Mutating a nanobody against an archaeal Fe-S cluster protein

The target in this work was an Fe-S cluster protein from Archaea. The site on it was formed mostly by helices and loops, with hydrophobic side chains lying among charged ones.

Here is the target sequence: MTNTLYRENIMEHYRNPRNYGKLENPDLEYLGENLSCGDSLRFTLKMKKEKLDEIRFTGEACAISKAAASMLSEKILGIFIEDIMKIRKDDILKMLNIEIGPVRMKCALLPLESIQTAIRGKNDKSA

The binder, a nanobody of 113 residues, began as this: DVQLQASGGGSVQAGGSLRLSCVASQNIDDITVLGWYRQVPGSQRERVALILFSHEIYAGSVEGRFTISRDNAKNSIYLQMNNLKPEDSAVYYCRATYGRIYWGQGTQVTVSS

This is the structural model for those sequences.
């Protein structure tokens, strides 16, 4: 896929975000904020047998943040929550596969950090 | 639906090597999790090795001895198993997660003393 096609894919996910919305009875909920650019994304998660069963997100964010949330939410459905915690920042950058400058790096990573923070809160409370 | 077919199991003496293969019915380029699990009778399947996005995760008991790899052109994943031990004896299953979890048919690995 060429660099132009990756940017078009980002814009397509920005305009048509997958898993957009809010779960009615989530197991986990987290509001992720990037104060540098004003991005705000809310994630609601539902788990079944320690796997991610459902995820939804809403919010106001730049195209990169919103596209990253859309793409990541699709890719992590059905995986064990333990494995979601092992996803690396580099995995997100490769998923987007465009050049991301320092300012937009936080935009790209906001969804991963928000989802992992939500899961980390569960682990702390379930101890 | 993703269909997975595992092969390459067999019998080997301790210290030996085997290479498992798993062929997917569709393109694996965009599959988030590809991996190998194993099961002995009476126990739950346990994780052996995964490719998660672009990086590999191993169970501690196999780290340094087993290597997972993929060949996207052949829609295949592999498990190279070196320095095999009797406790590695199990039915090995390949897995793909693509919206949901898909399992291959098992292939038996038997390691004798």
């Amino acid at each position: 896929m060429t660099n132009t096609l990756y940017r078009e894919n980002i814009m397509e996910h920005y305009r048509n975000p997958r898993n957009y919305g809010k779960l009615e009875n989530p197991d986990l909920e987290y509001l992720g904020e990037n104060l540098s650019c004003g991005d705000s994304l809310r994630f609601t998660l539902k788990m079944k047998k320690e796997k991610l069963d459902e995820i939804r997100f809403t919010g106001e964010a730049c195209a990169i943040s919103k596209a990253a949330a859309s793409m990541l939410s699709e890719k992590i459905l059905g995986i064990f929550i333990e494995d979601i915690m092992k996803i690396r920042k580099d995995d997100i950058l490769k998923m987007l596969n465009i050049e991301i400058g320092p300012v937009r790096m936080k935009c790209a990573l906001l969804p991963l950090e928000s989802i992992q923070t939500a899961i980390r809160g569960k682990n702390d409370k379930s101890a | 639906d993703v269909q997975l077919q595992a092969s390459g199991g067999g019998s080997v003496q301790a210290g030996g090597s085997l290479r498992l293969s798993c062929v997917a019915s569709q393109n694996i380029d965009d599959i988030t999790v590809l991996g190998w699990y194993r099961q002995v009778p009476g126990s739950q399947r346990e994780r052996v090795a995964l490719i998660l996005f672009s990086h590999e995760i191993y169970a501690g008991s196999v780290e340094g001895r087993f290597t997972i790899s993929r060949d996207n052109a052949k829609n295949s994943i592999y498990l190279q198993m070196n320095n095999l031990k009797p406790e590695d004896s199990a039915v090995y299953y390949c897995r793909a997660t693509y919206g949901r979890i898909y399992w291959g048919q098992g292939t038996q690995v038997t390691v004798s003393s």

Every structure and binding outcome I describe came from computational prediction, and none was measured. Residues are numbered sequentially along each chain, not by an antibody scheme.

At the start, the binder's CDR2 lay against target K86, I87, R88 and D91. CDR1 met target K75 and I79, CDR3 reached target K51 and G78 through F80, and framework R47 formed salt bridges with target E82 and D83.

Round one tried T32→I/V33→I, and this variant was expected to bind more weakly than the parent sequence, meaning the best design so far. Both CDR1 positions kept their packing partners, target K75 and I79. But isoleucine lacks threonine's hydroxyl, and the hydrogen bond to the K75 backbone disappeared, as did binder H55's bond to the target K86 backbone. Those losses may have mattered, though neither mutation was tested alone.

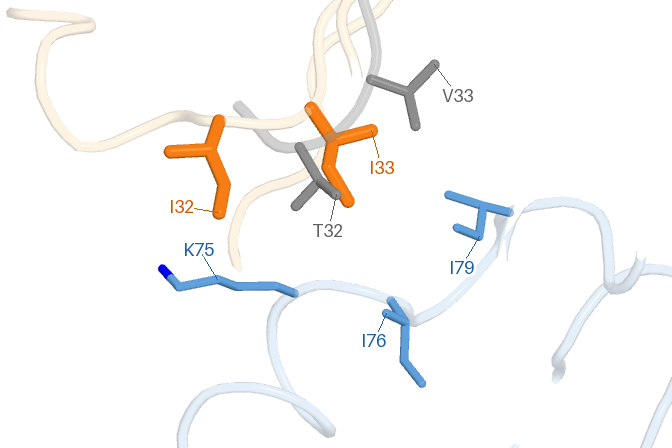
T32→I/V33→I beside target K75, I76 and I79, with old side chains in gray, new ones in orange and target residues in blue. Each close-up shows one of several predicted models, with close polar atoms joined by dashes; some don't hold up in repeat predictions, and the text doesn't count them.

According to the prediction, H55→D in round two made the binder far worse at holding the target. The histidine had rested on target R88 and hydrogen-bonded to D91 and the K86 backbone. With aspartate, no reliable bound arrangement emerged, plausibly because a hydrogen-bond partner for D91 had become a repelling charge.

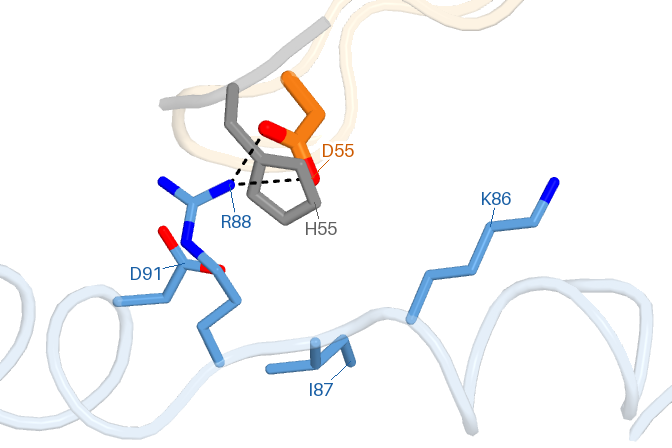
H55→D with target K86, I87, R88 and D91.

In round three, the computed outcome of L52→D was a large loss of binding. The leucine had packed against target K86 and I87, and the variant could not be placed with confidence. Burying a carboxylate against those hydrocarbon surfaces was probably costly.

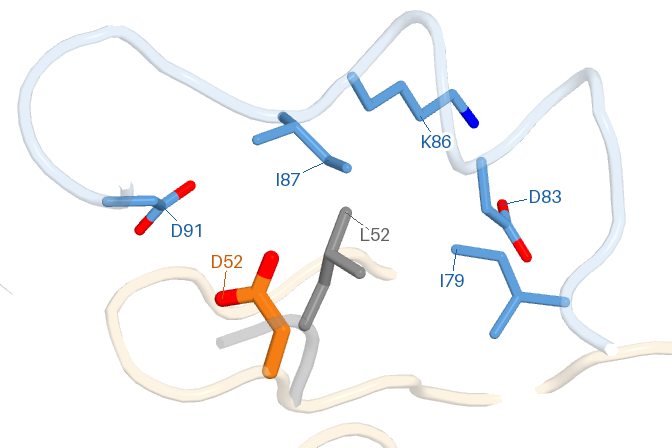
L52→D laid onto the earlier design's pose, near target D83, K86 and I87.

Round four grafted L52→N onto the parent sequence, which greatly loosened its modelled grip. Again there was no dependable pose. Asparagine is neutral, so charge alone could not explain both results, and I infer that this position needed leucine's nonpolar packing.

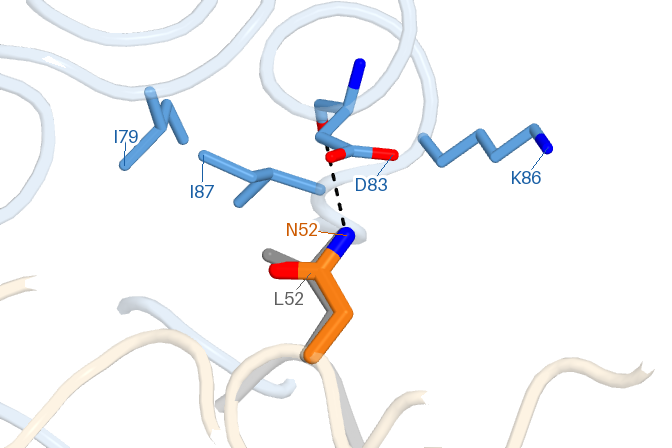
L52→N with target I79, D83, K86 and I87.

Relative to the parent sequence, G99→M in round five was predicted to bind worse. The CDR3 glycine had grazed target L77 and G78, whereas methionine brushed target R18 and E74 in a shifted pose. Some contacts formed elsewhere, but binder T32 left target K75 and binder L52 left target K86. Perhaps the long side chain could not fit without moving the binder.

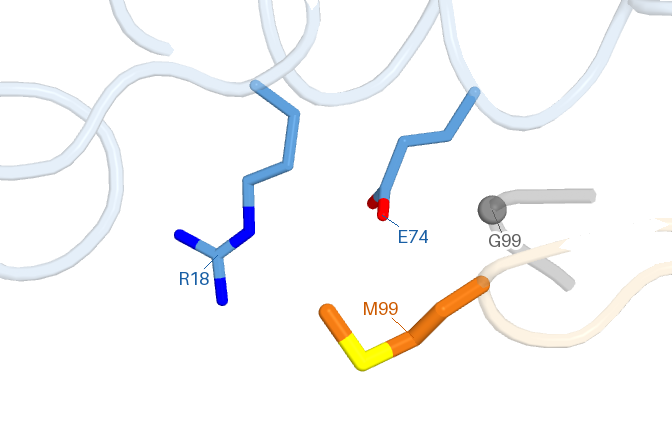
G99→M near target R18 and E74, with the old binder laid onto the new pose.

The H55→E/I57→E variant of round six was expected to bind much more weakly. Binder H55 had supplied hydrogen bonds and I57 had leaned on target K86, but the glutamates gave no credible pose. Acids might look attractive beside target K86 and R88, yet D91 lay there too and may have repelled them, consistent with round two.

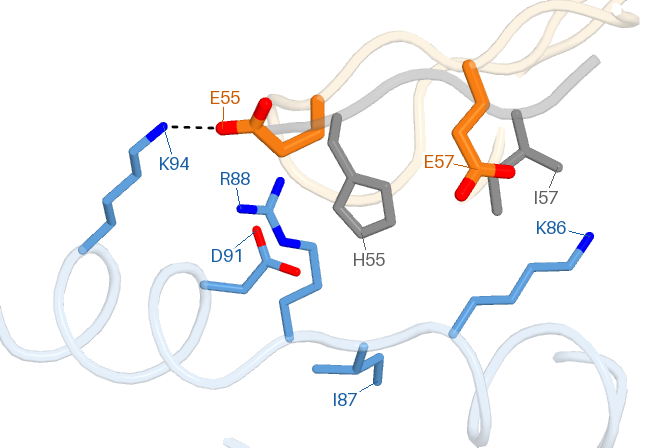
H55→E/I57→E with target K86, R88, D91 and K94.

In round seven, the prediction was that T97→R made the binder worse at holding the target. Threonine had sat against target G78 and I79, while arginine reached L77, packing there and bonding to its backbone. Meanwhile, other CDR3 residues lost their packing on target F80 and K51, and binder T32 lost its hydrogen bond. The new contacts apparently did not repay the old, and the starting design remained the parent sequence.

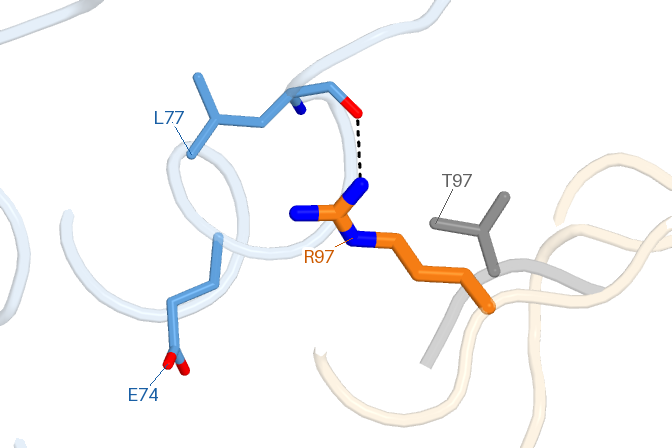
T97→R near target E74 and L77, with the old binder laid onto the new pose.

The predicted outcome of L50→K/S54→I, in round eight, was a gain in binding. Binder L50 had hardly reached target D83, but lysine formed a salt bridge with it, while binder R47 lost its own bridges. At position 54, serine had only hydrogen-bonded to target D91. Isoleucine bonded to D91 through its backbone and also packed against target D90, D91 and K94, a reminder that charged residues offer carbon surfaces too. Either mutation could have helped, and both entered the parent sequence.

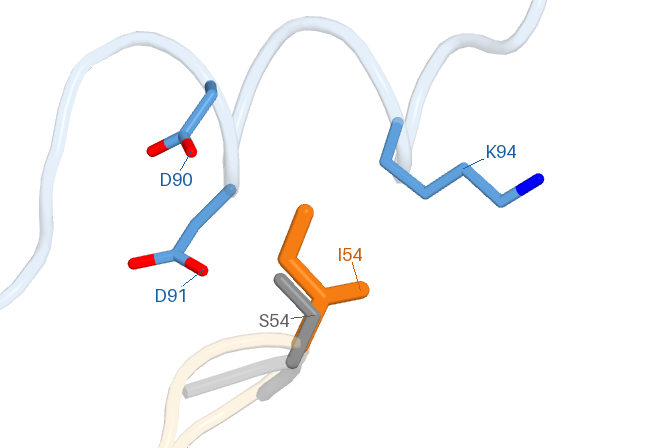
S54→I with target D90, D91 and K94.

Adding D30→G in round nine left the computed grip essentially unchanged. Aspartate and glycine both only skimmed target K75, so this side chain seemed to contribute little. Binder I57 lost its packing on target K86 without evident cost, and the mutation was not kept.

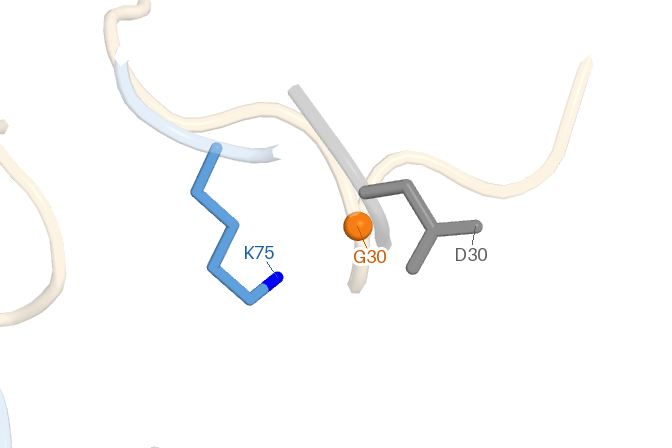
D30→G beside target K75.

Round ten tried K50→L/I54→S/E56→L, which was predicted to bind far worse than the parent sequence. The pose shifted: leucine 50 lay on target I79 in place of the lysine's salt bridge, and serine 54 bonded to target D91 without isoleucine's packing. Position 56 had no stable contact before or after. Undoing round eight probably explained some of the loss, but an indirect effect of E56→L remained possible.

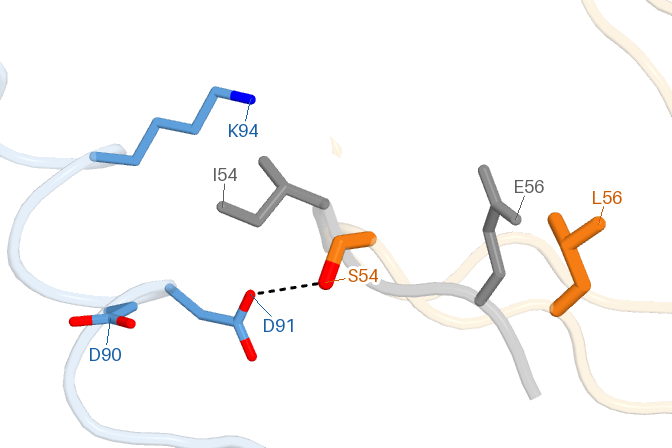
I54→S/E56→L with target D90, D91 and K94.

The I57→Y/T97→V variant of round eleven was expected to bind on par with the parent sequence. Tyrosine kept the packing on target K86, and valine kept that on I79. Binder H55 traded its bond to the target K86 backbone for one to D90. It looked like an even exchange, and the parent sequence stood.

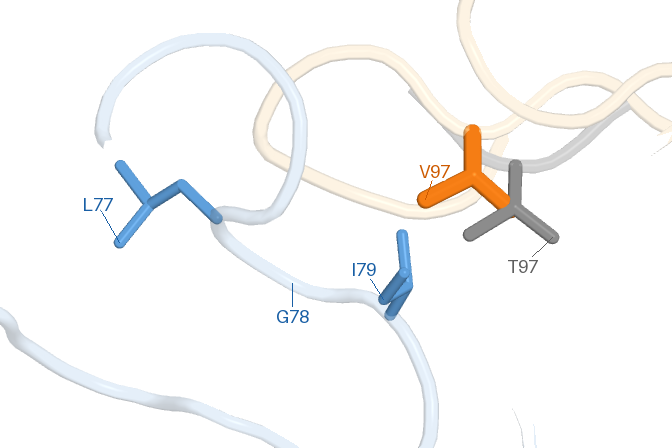
T97→V with target L77, G78 and I79.

By the prediction for round twelve, K50→G/L52→W/I54→G made the binder much worse at holding the target. No trustworthy pose remained. The glycines removed side chains that had engaged target D83, D90, D91 and K94, and tryptophan may have been too large for leucine's place against K86 and I87. These effects could not be separated.

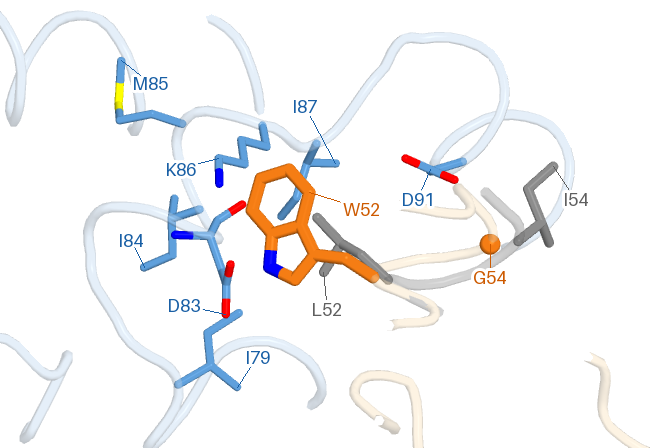
L52→W/I54→G laid onto the earlier design's pose, near target D83, K86, I87 and D91.

In round thirteen, the modelled outcome of D30→G/E56→T was no real change in binding. Position 30 gave up a faint touch on target K75, and position 56 had no lasting contact in either form. Both appeared peripheral, and neither mutation was carried forward.

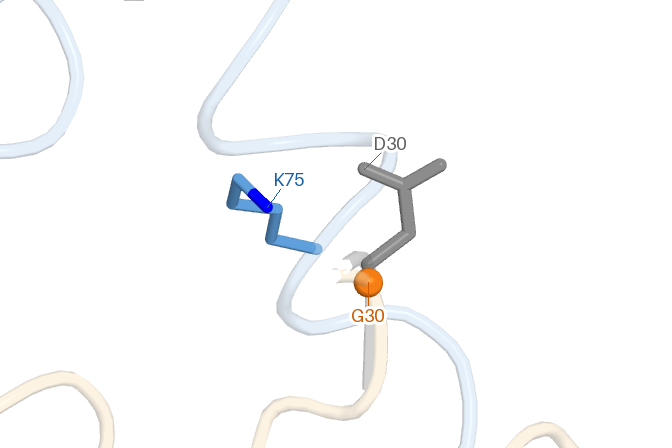
D30→G near target K75.

Grafting L52→M/I54→R/T97→L onto the parent sequence in round fourteen sharply loosened its predicted grip. The old side chains had packed around target I87, D91 and I79 respectively, and the variant found no convincing pose. Arginine might have suited target D90 and D91, but all three replacements were longer, so crowding is one possible explanation.

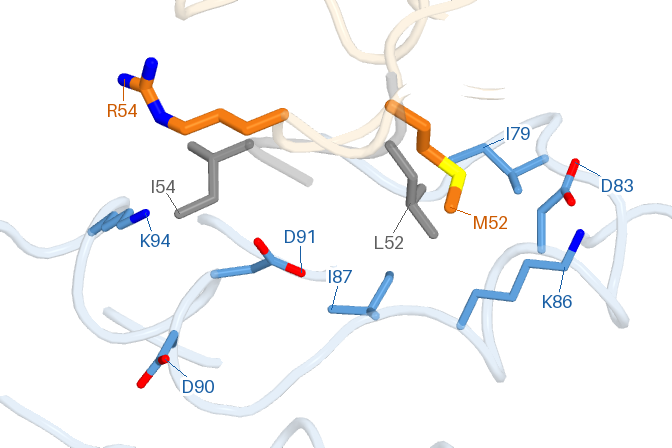
L52→M/I54→R with target K86, I87, D90, D91 and K94.

Relative to the parent sequence, R95→S in round fifteen was predicted to bind better. This CDR3 arginine had by then only grazed target F80, and serine made no persistent contact. Elsewhere, the backbone of binder D30 gained a hydrogen bond to target K75. The local contacts did not explain the gain, though removing a bulky charge may have let neighbouring loops settle. The mutation joined the parent sequence.

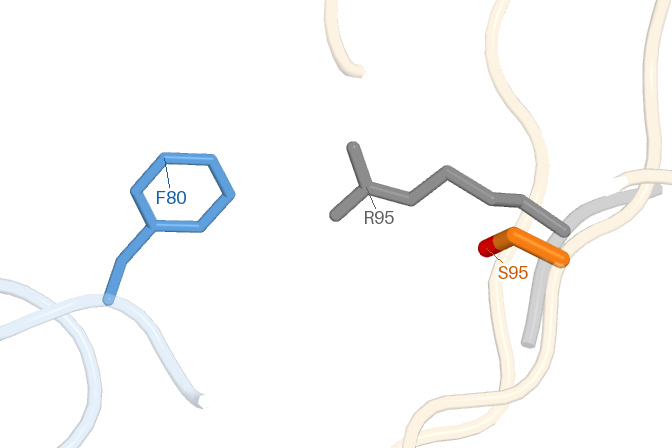
R95→S beside target F80.

Round sixteen's D30→F/G99→S variant was expected to bind about as well as the parent sequence. Backbone hydrogen bonds from binder D30 to target K75 and from binder G99 to target L77 gave way to glancing contacts. Binder R47 regained a salt bridge with target E82, which may have compensated. The pair was not kept.

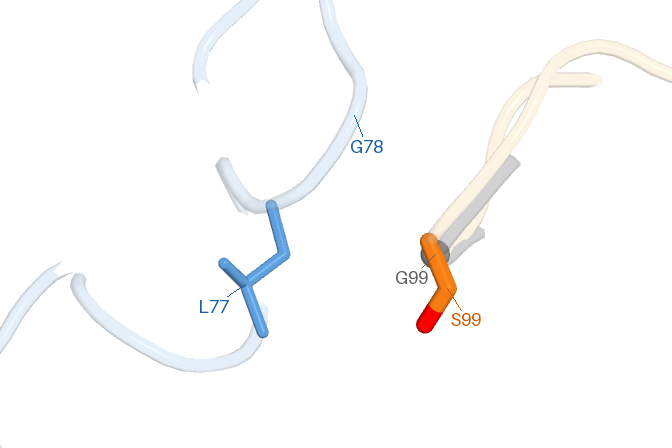
G99→S with target L77 and G78.

According to the prediction, F53→L in round seventeen made the binder worse at holding the target. The phenylalanine had spanned target K75, I87, D91 and M95, while leucine reached only I87 and D91. Binder D30 also lost its bond to K75. Being hydrophobic was apparently not enough here without the ring's breadth, and phenylalanine stayed.

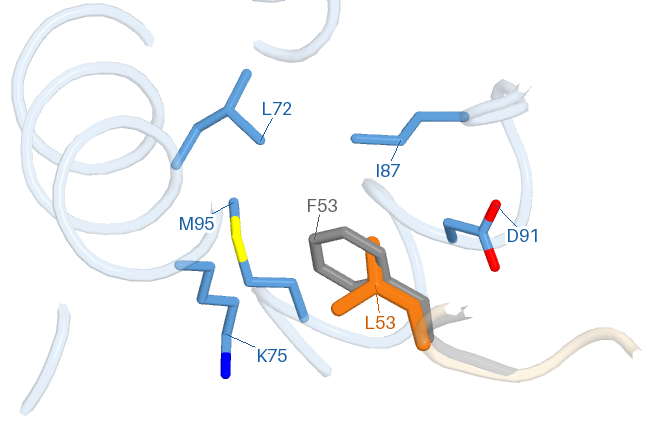
F53→L with target L72, K75, I87, D91 and M95.

In round eighteen, the computed outcome of K50→L/I57→Y/T97→V was a gain in binding. Leucine gave up the salt bridge to target D83, which binder R47 took back. Tyrosine still packed on target K86 and added hydrogen bonds to its backbone and to R88, while valine covered target G78 as well as I79. Binder F53 reached target I76 and binder H55 bonded to target D90, although T32 and H55 lost their bonds to the target backbone. The tyrosine and valine had made no difference in round eleven, alongside binder K50 and R95, so the benefit may have depended on the combination. All three mutations were kept.

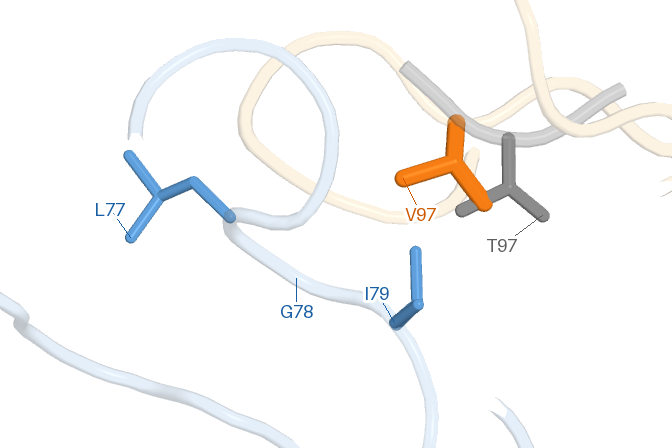
T97→V beside target L77, G78 and I79.

That variant was the best design overall. It differed from the start by S54→I/I57→Y/R95→S/T97→V and was predicted to bind far better, with a confidently modelled interface.

Here is its sequence: DVQLQASGGGSVQAGGSLRLSCVASQNIDDITVLGWYRQVPGSQRERVALILFIHEYYAGSVEGRFTISRDNAKNSIYLQMNNLKPEDSAVYYCSAVYGRIYWGQGTQVTVSS

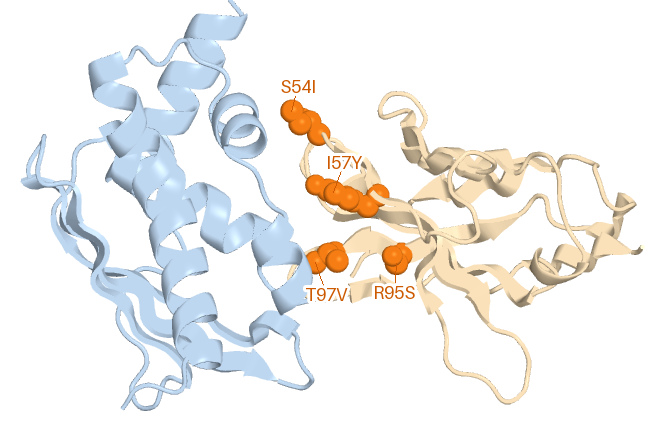
The whole final complex, with the target in pale blue, the binder in pale orange and side chains that differ from the start as orange spheres.

So what did this target want from a binder? The predictions favored an interface carried by CDR2: leucine at 52 against target K86 and I87, an aromatic ring at 53 reaching from K75 to M95, and histidine at 55 bonding to D90 and D91. In combination with other mutations, they also favored a branched hydrophobic residue at 54 and tyrosine at 57. Around that core, the best design had compact valines at 33 and 97 on target I79, a small residue at 95, and framework R47 paired with target D83. Binder position 30 tolerated very different side chains.

The predictions went against acids at binder position 55, small polar residues at 52, leucine in place of the ring at 53, and long side chains at 97 or 99. For all the charge on this site, they mostly favored well-fitted nonpolar packing with hydrogen bonds around it.